Q: What surface of the target does the binder cover?

A: The target is a thioredoxin-dependent peroxiredoxin, and the binder, an 87-residue helical minibinder, lies across several loops, the start of a helix and neighbouring strands. All structures and outcomes here are model predictions, untested by experiment.

Q: The target sequence is MPDTQMENTATTVAPDFTLPQDGGDPVTLSALRPAPVVLFFYPRDNTPGCTTEAQGFTALKAEFEAVGAQVYGISKDSLASHAKFRDKKDLTIPLLSDEEGTTCEDFGVWKEKSMYGKTFMGIERSTFLIDGTGAIVREWRKVKVKGHVEEVLDAVKAL

The starting binder, our first parent, is SVKEYLKMLEEEAKILSKVIDRLEKNIDITPEQAYEKMKEIRRVLKGIFEAMVIDEKNLLLVDEYEVDFENQFEVLEKIIKEKLNNQ

Computed backbone of the complex, before any changes:
């Protein structure tokens, strides 16, 4: 069965945002058009899975650039946390802070979680591929980190 | 089995939840004891996760639990720092 986008109408335009990044100017999604954009939403700076994912995107940054794509990580961590995370783990991809924003909510990745009867909010690890028109053309939910960055690169190349 | 690992993780989550609650309420635990208990929980979790990741089917679940436990460790660390600053 072919894997259809969750939405396949004109209304699948990605929610716009303006978010701060560490060490640079704020990023507005709509200002990046017509470049393809990869957004990877990750739960928390410095955890092993998030580190592996961000390092994977860093390792392939030049390949994404070669096909004209821009890659951003997004979490609810502060800019200060992002700066430390990027420095300690040698990350070269920009990280956007949704600490004071609603971008995670707007993309539907801010989810209720439960651990031994306690509930709390957290980011469901997700990735969105946004084409040059601003449409979400592919999304990955509940991402398993192993092999993911390569799969995303392949999807960008297939645009 | 995944069931056995999930039960072990839930037991550690219960212990951590109790440590947080007892420290917050100043019941039978000092900040130093809470810190040492947190370190023991981390050591036990490392062993569980290392066993689980041998089977690739568990990778997503391990990732989710690693994040969730780290969130709770951060909660405990904040309470520990508050209690130490008020001594």
């Amino acid at each position: 069965m072919p894997d259809t986008q969750m939405e396949n109408t004109a209304t699948t335009v990605a929610p716009d945002f303006t978010l701060p990044q560490d060490g640079g100017d704020p990023v507005t999604l709509s200002a990046l058009r017509p470049a393809p954009v990869v957004l990877f939403f990750y739960p928390r700076d410095n955890t092993p899975g998030c580190t592996t994912e961000a390092q994977g995107f860093t390792a392939l940054k030049a390949e994404f650039e070669a096909v004209g794509a821009q890659v951003y990580g997004i979490s609810k961590d502060s800019l200060a946390s992002h700066a430390k995370f990027r420095d300690k783990k040698d990350l070269t991809i920009p990280l956007l802070s949704d600490e004071e924003g609603t971008t995670c909510e707007d993309f539907g990745v801010w989810k209720e979680k439960s651990m031994y009867g306690k509930t709390f909010m957290g980011i469901e690890r997700s990735t969105f591929l946004i084409d040059g028109t601003g449409a979400i053309v592919r999304e990955w939910r509940k991402v398993k980190v192993k092999g993911h960055v390569e799969e995303v690169l392949d999807a960008v190349k297939a645009l | 089995s995944v069931k056995e690992y999930l039960k072990m993780l839930e037991e550690e989550a219960k212990i951590l939840s109790k440590v947080i609650d007892r420290l917050e309420k100043n019941i039978d635990i000092t900040p130093e004891q809470a810190y040492e208990k947190m370190k023991e929980i981390r050591r036990v979790l490392k062993g569980i996760f290392e066993a689980m990741v041998i089977d690739e089917k568990n990778l997503l679940l391990v990732d989710e639990y690693e994040v969730d436990f780290e969130n709770q460790f951060e909660v405990l660390e904040k309470i520990i720092k508050e209690k130490l600053n008020n001594q």

The first trial changes E to D at position 10 and A to K at position 13. E10 grazes target Y116, and A13 rests on target M115. Is the pair expected to increase affinity?

A: No; little change is expected, so the parent stays. The binder adopts another pose, with D10 making no lasting contact and K13 brushing target P48.

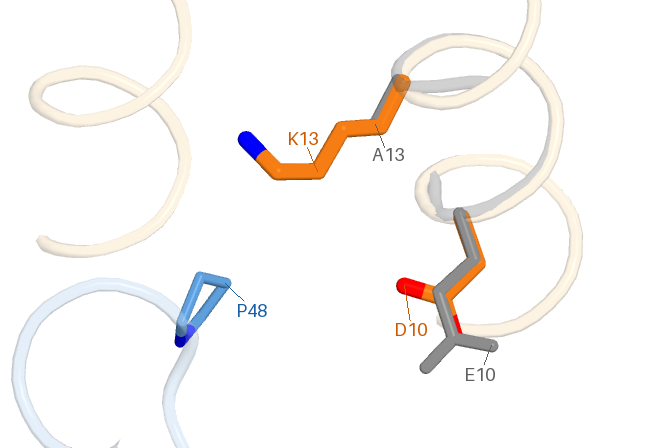
The mutations at binder positions 10 and 13 near target P48, with old side chains gray, new ones orange and target residues blue. These views use one predicted model apiece and draw its polar contacts as dashes; a bond that most other predictions lack is treated as absent in the text.

Q: Next come E to S at position 10 and Q to G at position 72, where the glutamine lies against target M115. Would one anticipate lower predicted affinity than the parent's?

A: Yes, weaker binding is predicted, and no reliable pose emerges. Glycine may cost both packing and helix stability, but either mutation could be responsible.

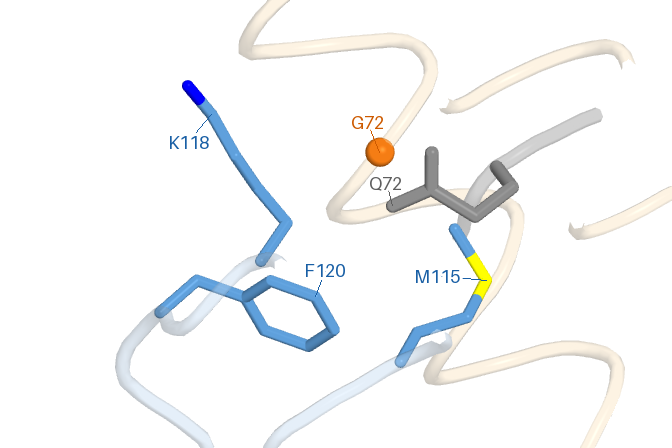
Q to G at position 72, with target M115, K118 and F120.

Q: Binder D68 forms a salt bridge with target K113 and touches F120, while binder F69 sits on target M115. Does D to E at position 68 with F to L at position 69 weaken predicted binding?

A: Yes, greatly, by prediction. The binder's placement becomes uncertain, and this trial cannot separate the two mutations.

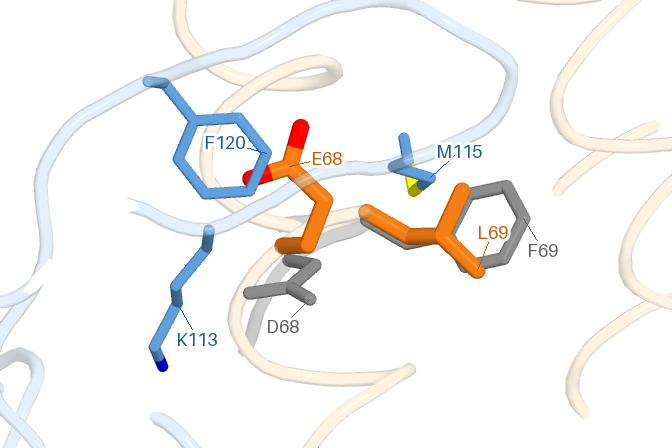
The mutations at positions 68 and 69, with target K113, M115 and F120.

Q: Predict the consequence of F to V at position 69 alone, removing the ring from target M115.

A: Probably much weaker engagement, without a dependable pose. Valine may be too short to reach the methionine, and it suits helices poorly.

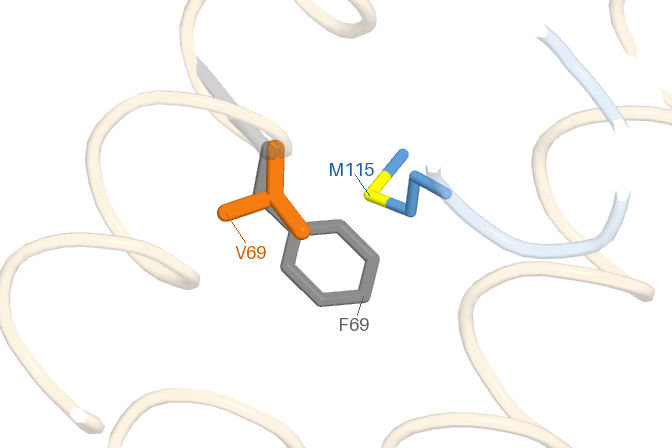
F to V at position 69, with target M115.

Q: Is F to W at position 69, at that same contact, expected to increase affinity?

A: No; a large decrease is expected, again with no settled pose. Smaller and larger replacements both fare badly, suggesting that the site fits phenylalanine's shape closely.

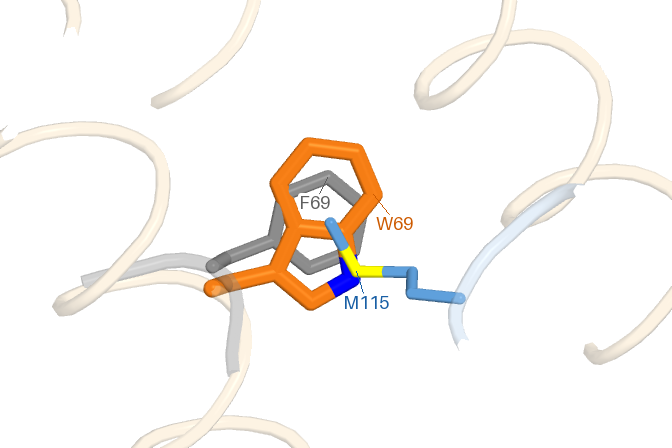
F to W at position 69, with target M115.

Q: Would one anticipate lower predicted affinity from D to E at position 68 alone, where the aspartate pairs with target K113?

A: Yes, weaker binding is predicted. E68 touches target M115 and F120 but loses the salt bridge, perhaps because the extra carbon misplaces its charge. The drop is milder than with L69 included, which implicates that leucine too.

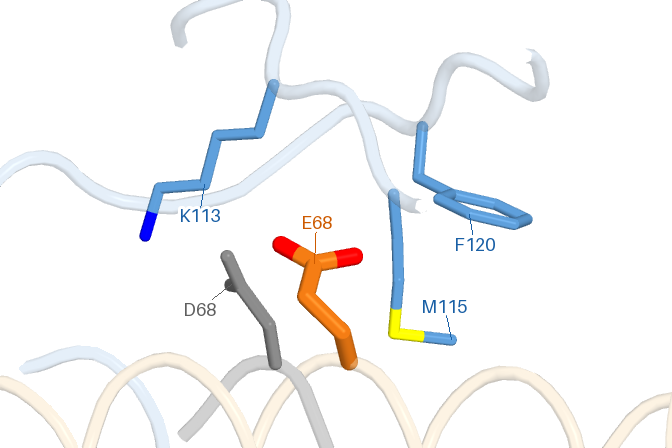
D to E at position 68, with target K113, M115 and F120.

Q: Binder E56 forms a salt bridge with target K146. Does E to R at position 56 weaken modelled binding?

A: The prediction is that it does, leaving the pose unclear. Arginine plausibly turns attraction to the lysine into repulsion.

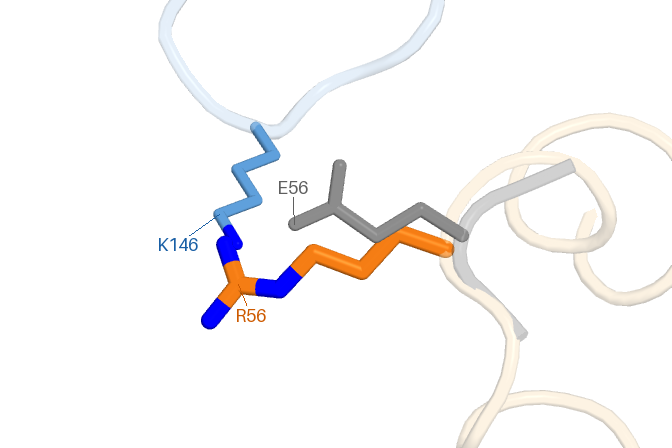
E to R at position 56, with target K146.

Q: Binder D63 pairs with target R125. Predict the consequence of D to E at position 63.

A: Probably far weaker engagement, with no trustworthy pose. The charge is unchanged, so the likely problem is side-chain length.

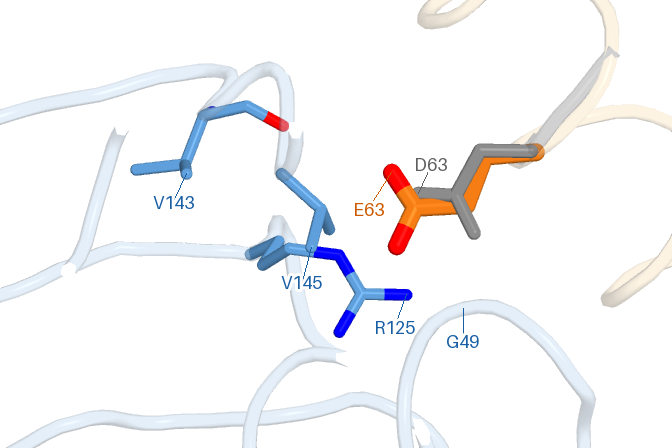
D to E at position 63, with target G49, R125, V143 and V145.

Q: Binder S17 only brushes target K118, and binder L60 skims target V143 and K144. Is S to A at position 17 with L to E at position 60 expected to increase affinity?

A: Yes, a large increase is expected, and this becomes the parent. A17 nestles against target Y116 and K118, and E60 lies along target K144. Binder D21 gains a salt bridge to target K118, while binder E56 loses its own. Alanine may let the first helix settle closer, and glutamate suits a lysine neighbour, but neither can be credited alone.

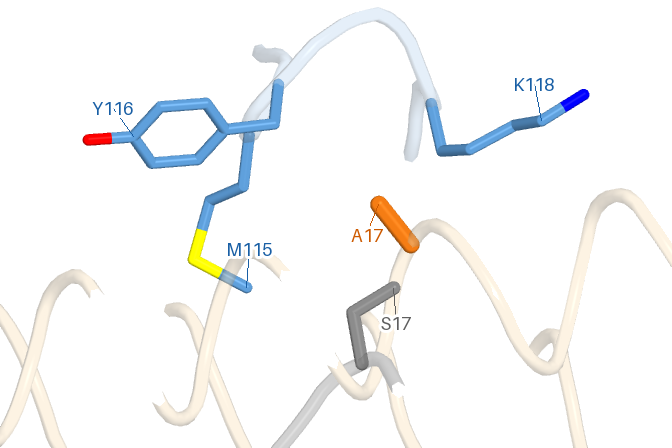
S to A at position 17, with target M115, Y116 and K118.

Q: In this parent, D63 hydrogen-bonds to target T47 and the G49 backbone and pairs with R125. Binder E66 rests on target T47. Would one anticipate lower computed affinity from D to W at position 63 with E to I at position 66?

A: Yes, weaker binding is predicted. In a different pose, W63 meets target K113, M115 and F120, and I66 grazes target M115 and Y116. Losing the aspartate's polar network may explain this, though both mutations could contribute.

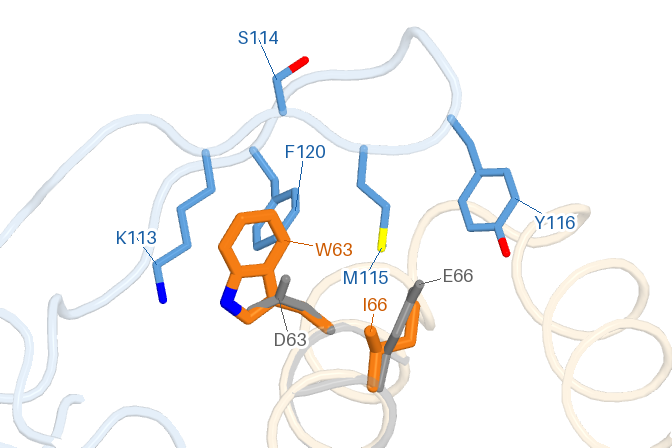
The mutations at positions 63 and 66, with target K113, S114, M115, Y116 and F120.

Q: Binder Y65 has no lasting contact with the target. Does Y to L at position 65 weaken computed binding?

A: Yes, sharply, in the prediction. L65 makes no lasting contact either, yet binder K14 and A17 come away from target Y116. The tyrosine may support the arrangement of the binder's helices.

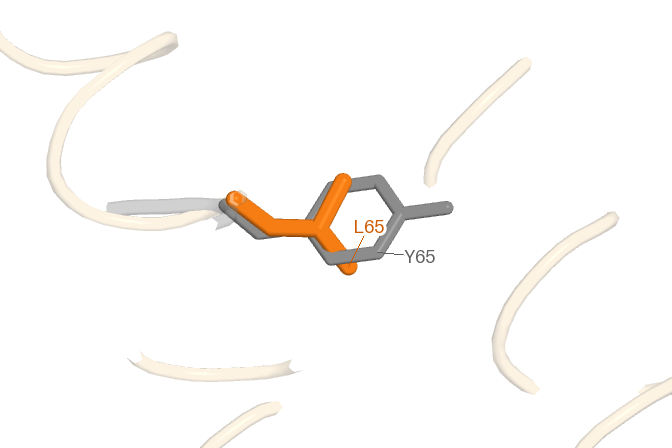
Y to L at position 65, with no target residue close enough to draw.

Q: Binder A13 now sits against target Y116. Predict the consequence of A to R at position 13.

A: Probably weaker engagement. R13 still touches the tyrosine, but the pose shifts and binder K14 and A17 lose their contacts with it. The earlier variant with lysine here also moved, so long side chains may not fit this arrangement.

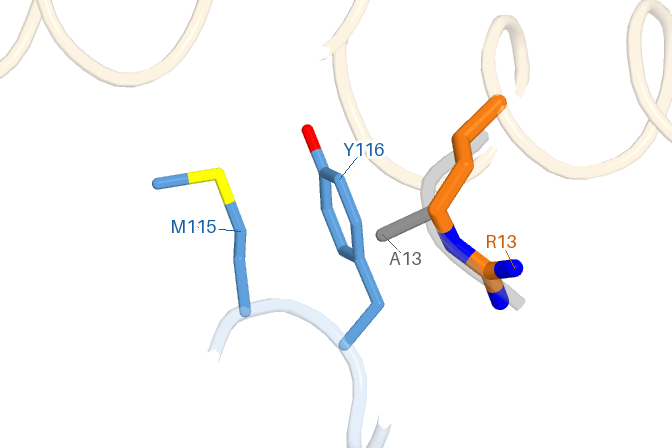
A to R at position 13, with target M115 and Y116.

Q: Is E to D at position 60, which lies along target K144, expected to increase affinity?

A: No; about the same affinity is expected, and the parent stays. D60 merely skims target K144 and V145. Binder E64 loses a salt bridge to target K144, while binder D63 gains a hydrogen bond to the target's C50 backbone, perhaps compensating.

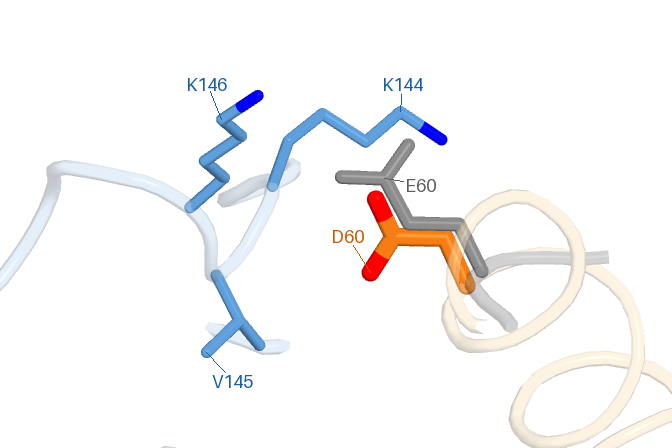
E to D at position 60, with target K144, V145 and K146.

Q: Binder F49, in the second helix, has no stable contact with the target. Would one anticipate lower predicted affinity from F to Y at position 49?

A: No; better binding is predicted, and this becomes the parent. Y49 also stays off the target, while binder D63 gains packing against target P48. The contacts do not clearly explain the gain.

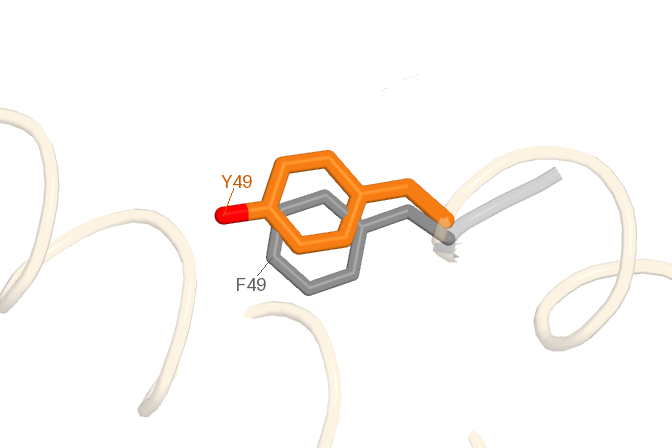
F to Y at position 49, with no target residue close enough to draw.

Q: Binder E24 forms a salt bridge with target K118. Does E to S at position 24 weaken modelled binding?

A: Yes, a large loss is predicted. S24 makes no lasting contact, and binder E10 and A17 also let go of target Y116. The bridge may hold the first helix in place.

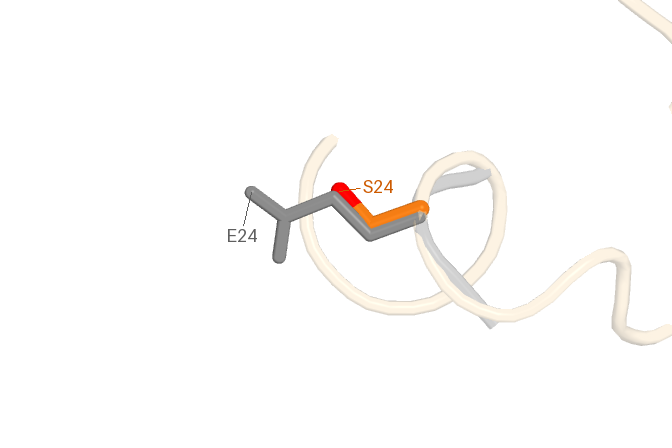
E to S at position 24, with no target residue close enough to draw.

Q: Predict the consequence of E to D at position 24, at that same bridge.

A: Probably much weaker engagement. D24 loses contact with the target, and binder A17 leaves target Y116. Charge apparently is not enough without reach.

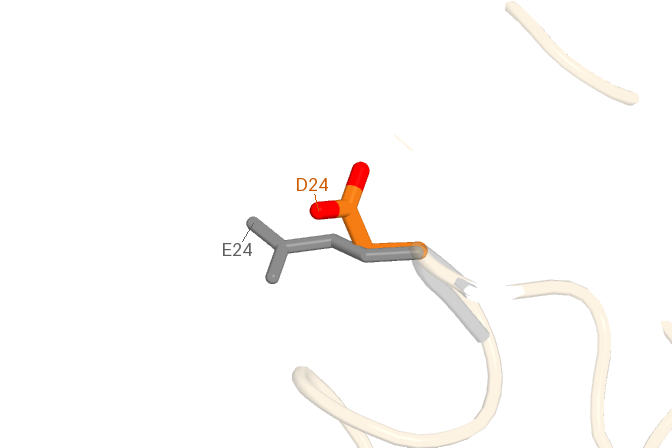
E to D at position 24, with no target residue close enough to draw.

Q: Binder I20 also leans on target K118. Is I to T at position 20 with E to S at position 24 expected to increase affinity?

A: No; a large decrease is expected. The pose changes and neither new residue keeps a contact. Serine alone already carries a heavy predicted cost, so threonine's share is unclear.

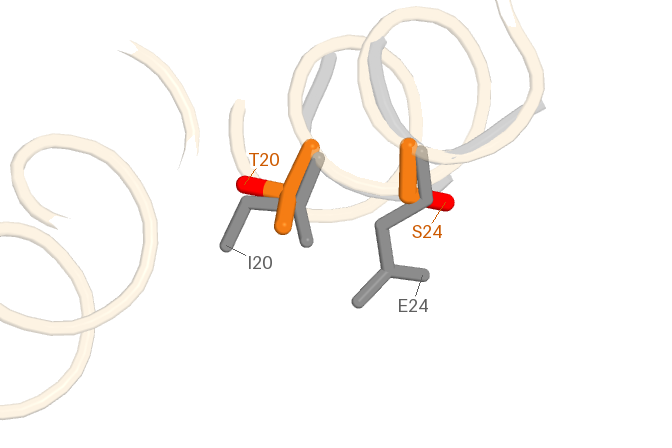
The mutations at positions 20 and 24, with no target residue close enough to draw.

Q: Would one anticipate lower computed affinity from E to M at position 24, replacing the acid that pairs with target K118?

A: Yes, far weaker binding is predicted. M24 finds no stable partner, and binder E10 and A17 again leave target Y116. Methionine has length without charge, so this position seems to need both.

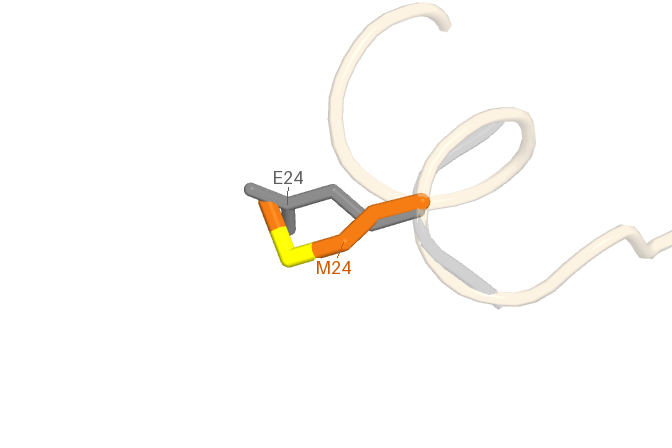
E to M at position 24, with no target residue close enough to draw.

Q: Which design is best overall?

A: The one carrying S to A at position 17, L to E at position 60 and F to Y at position 49. It is predicted to bind far better than the start, with a confidently modelled interface.

Its sequence is SVKEYLKMLEEEAKILAKVIDRLEKNIDITPEQAYEKMKEIRRVLKGIYEAMVIDEKNLELVDEYEVDFENQFEVLEKIIKEKLNNQ

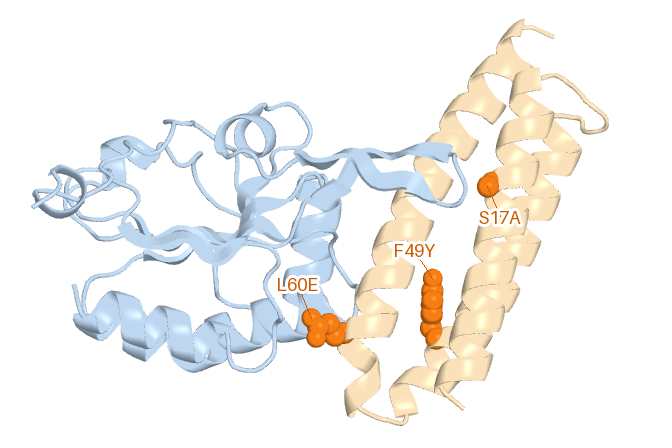
The final complex, with the target pale blue, the binder pale orange and the side chains that differ from the start as orange spheres.

Q: What does this target want from a binder?

A: The predictions favor acids of the right length facing its basic residues: binder E24 and D21 at target K118, D63 at R125, and D68 at K113. Position 60, beside target K144, accepts either acid. Binder E70, N71 and E74 also meet target R44, though no trial varies them.

For packing, they favor phenylalanine at binder position 69 against target M115, with Q72 alongside, and small residues at 13 and 17 against target Y116. Away from direct contact, they prefer tyrosine at binder positions 49 and 65. They argue against resizing the acids at 24, 63 and 68, removing the charge at 24, reversing it at 56, placing arginine at 13, or changing the ring at 69.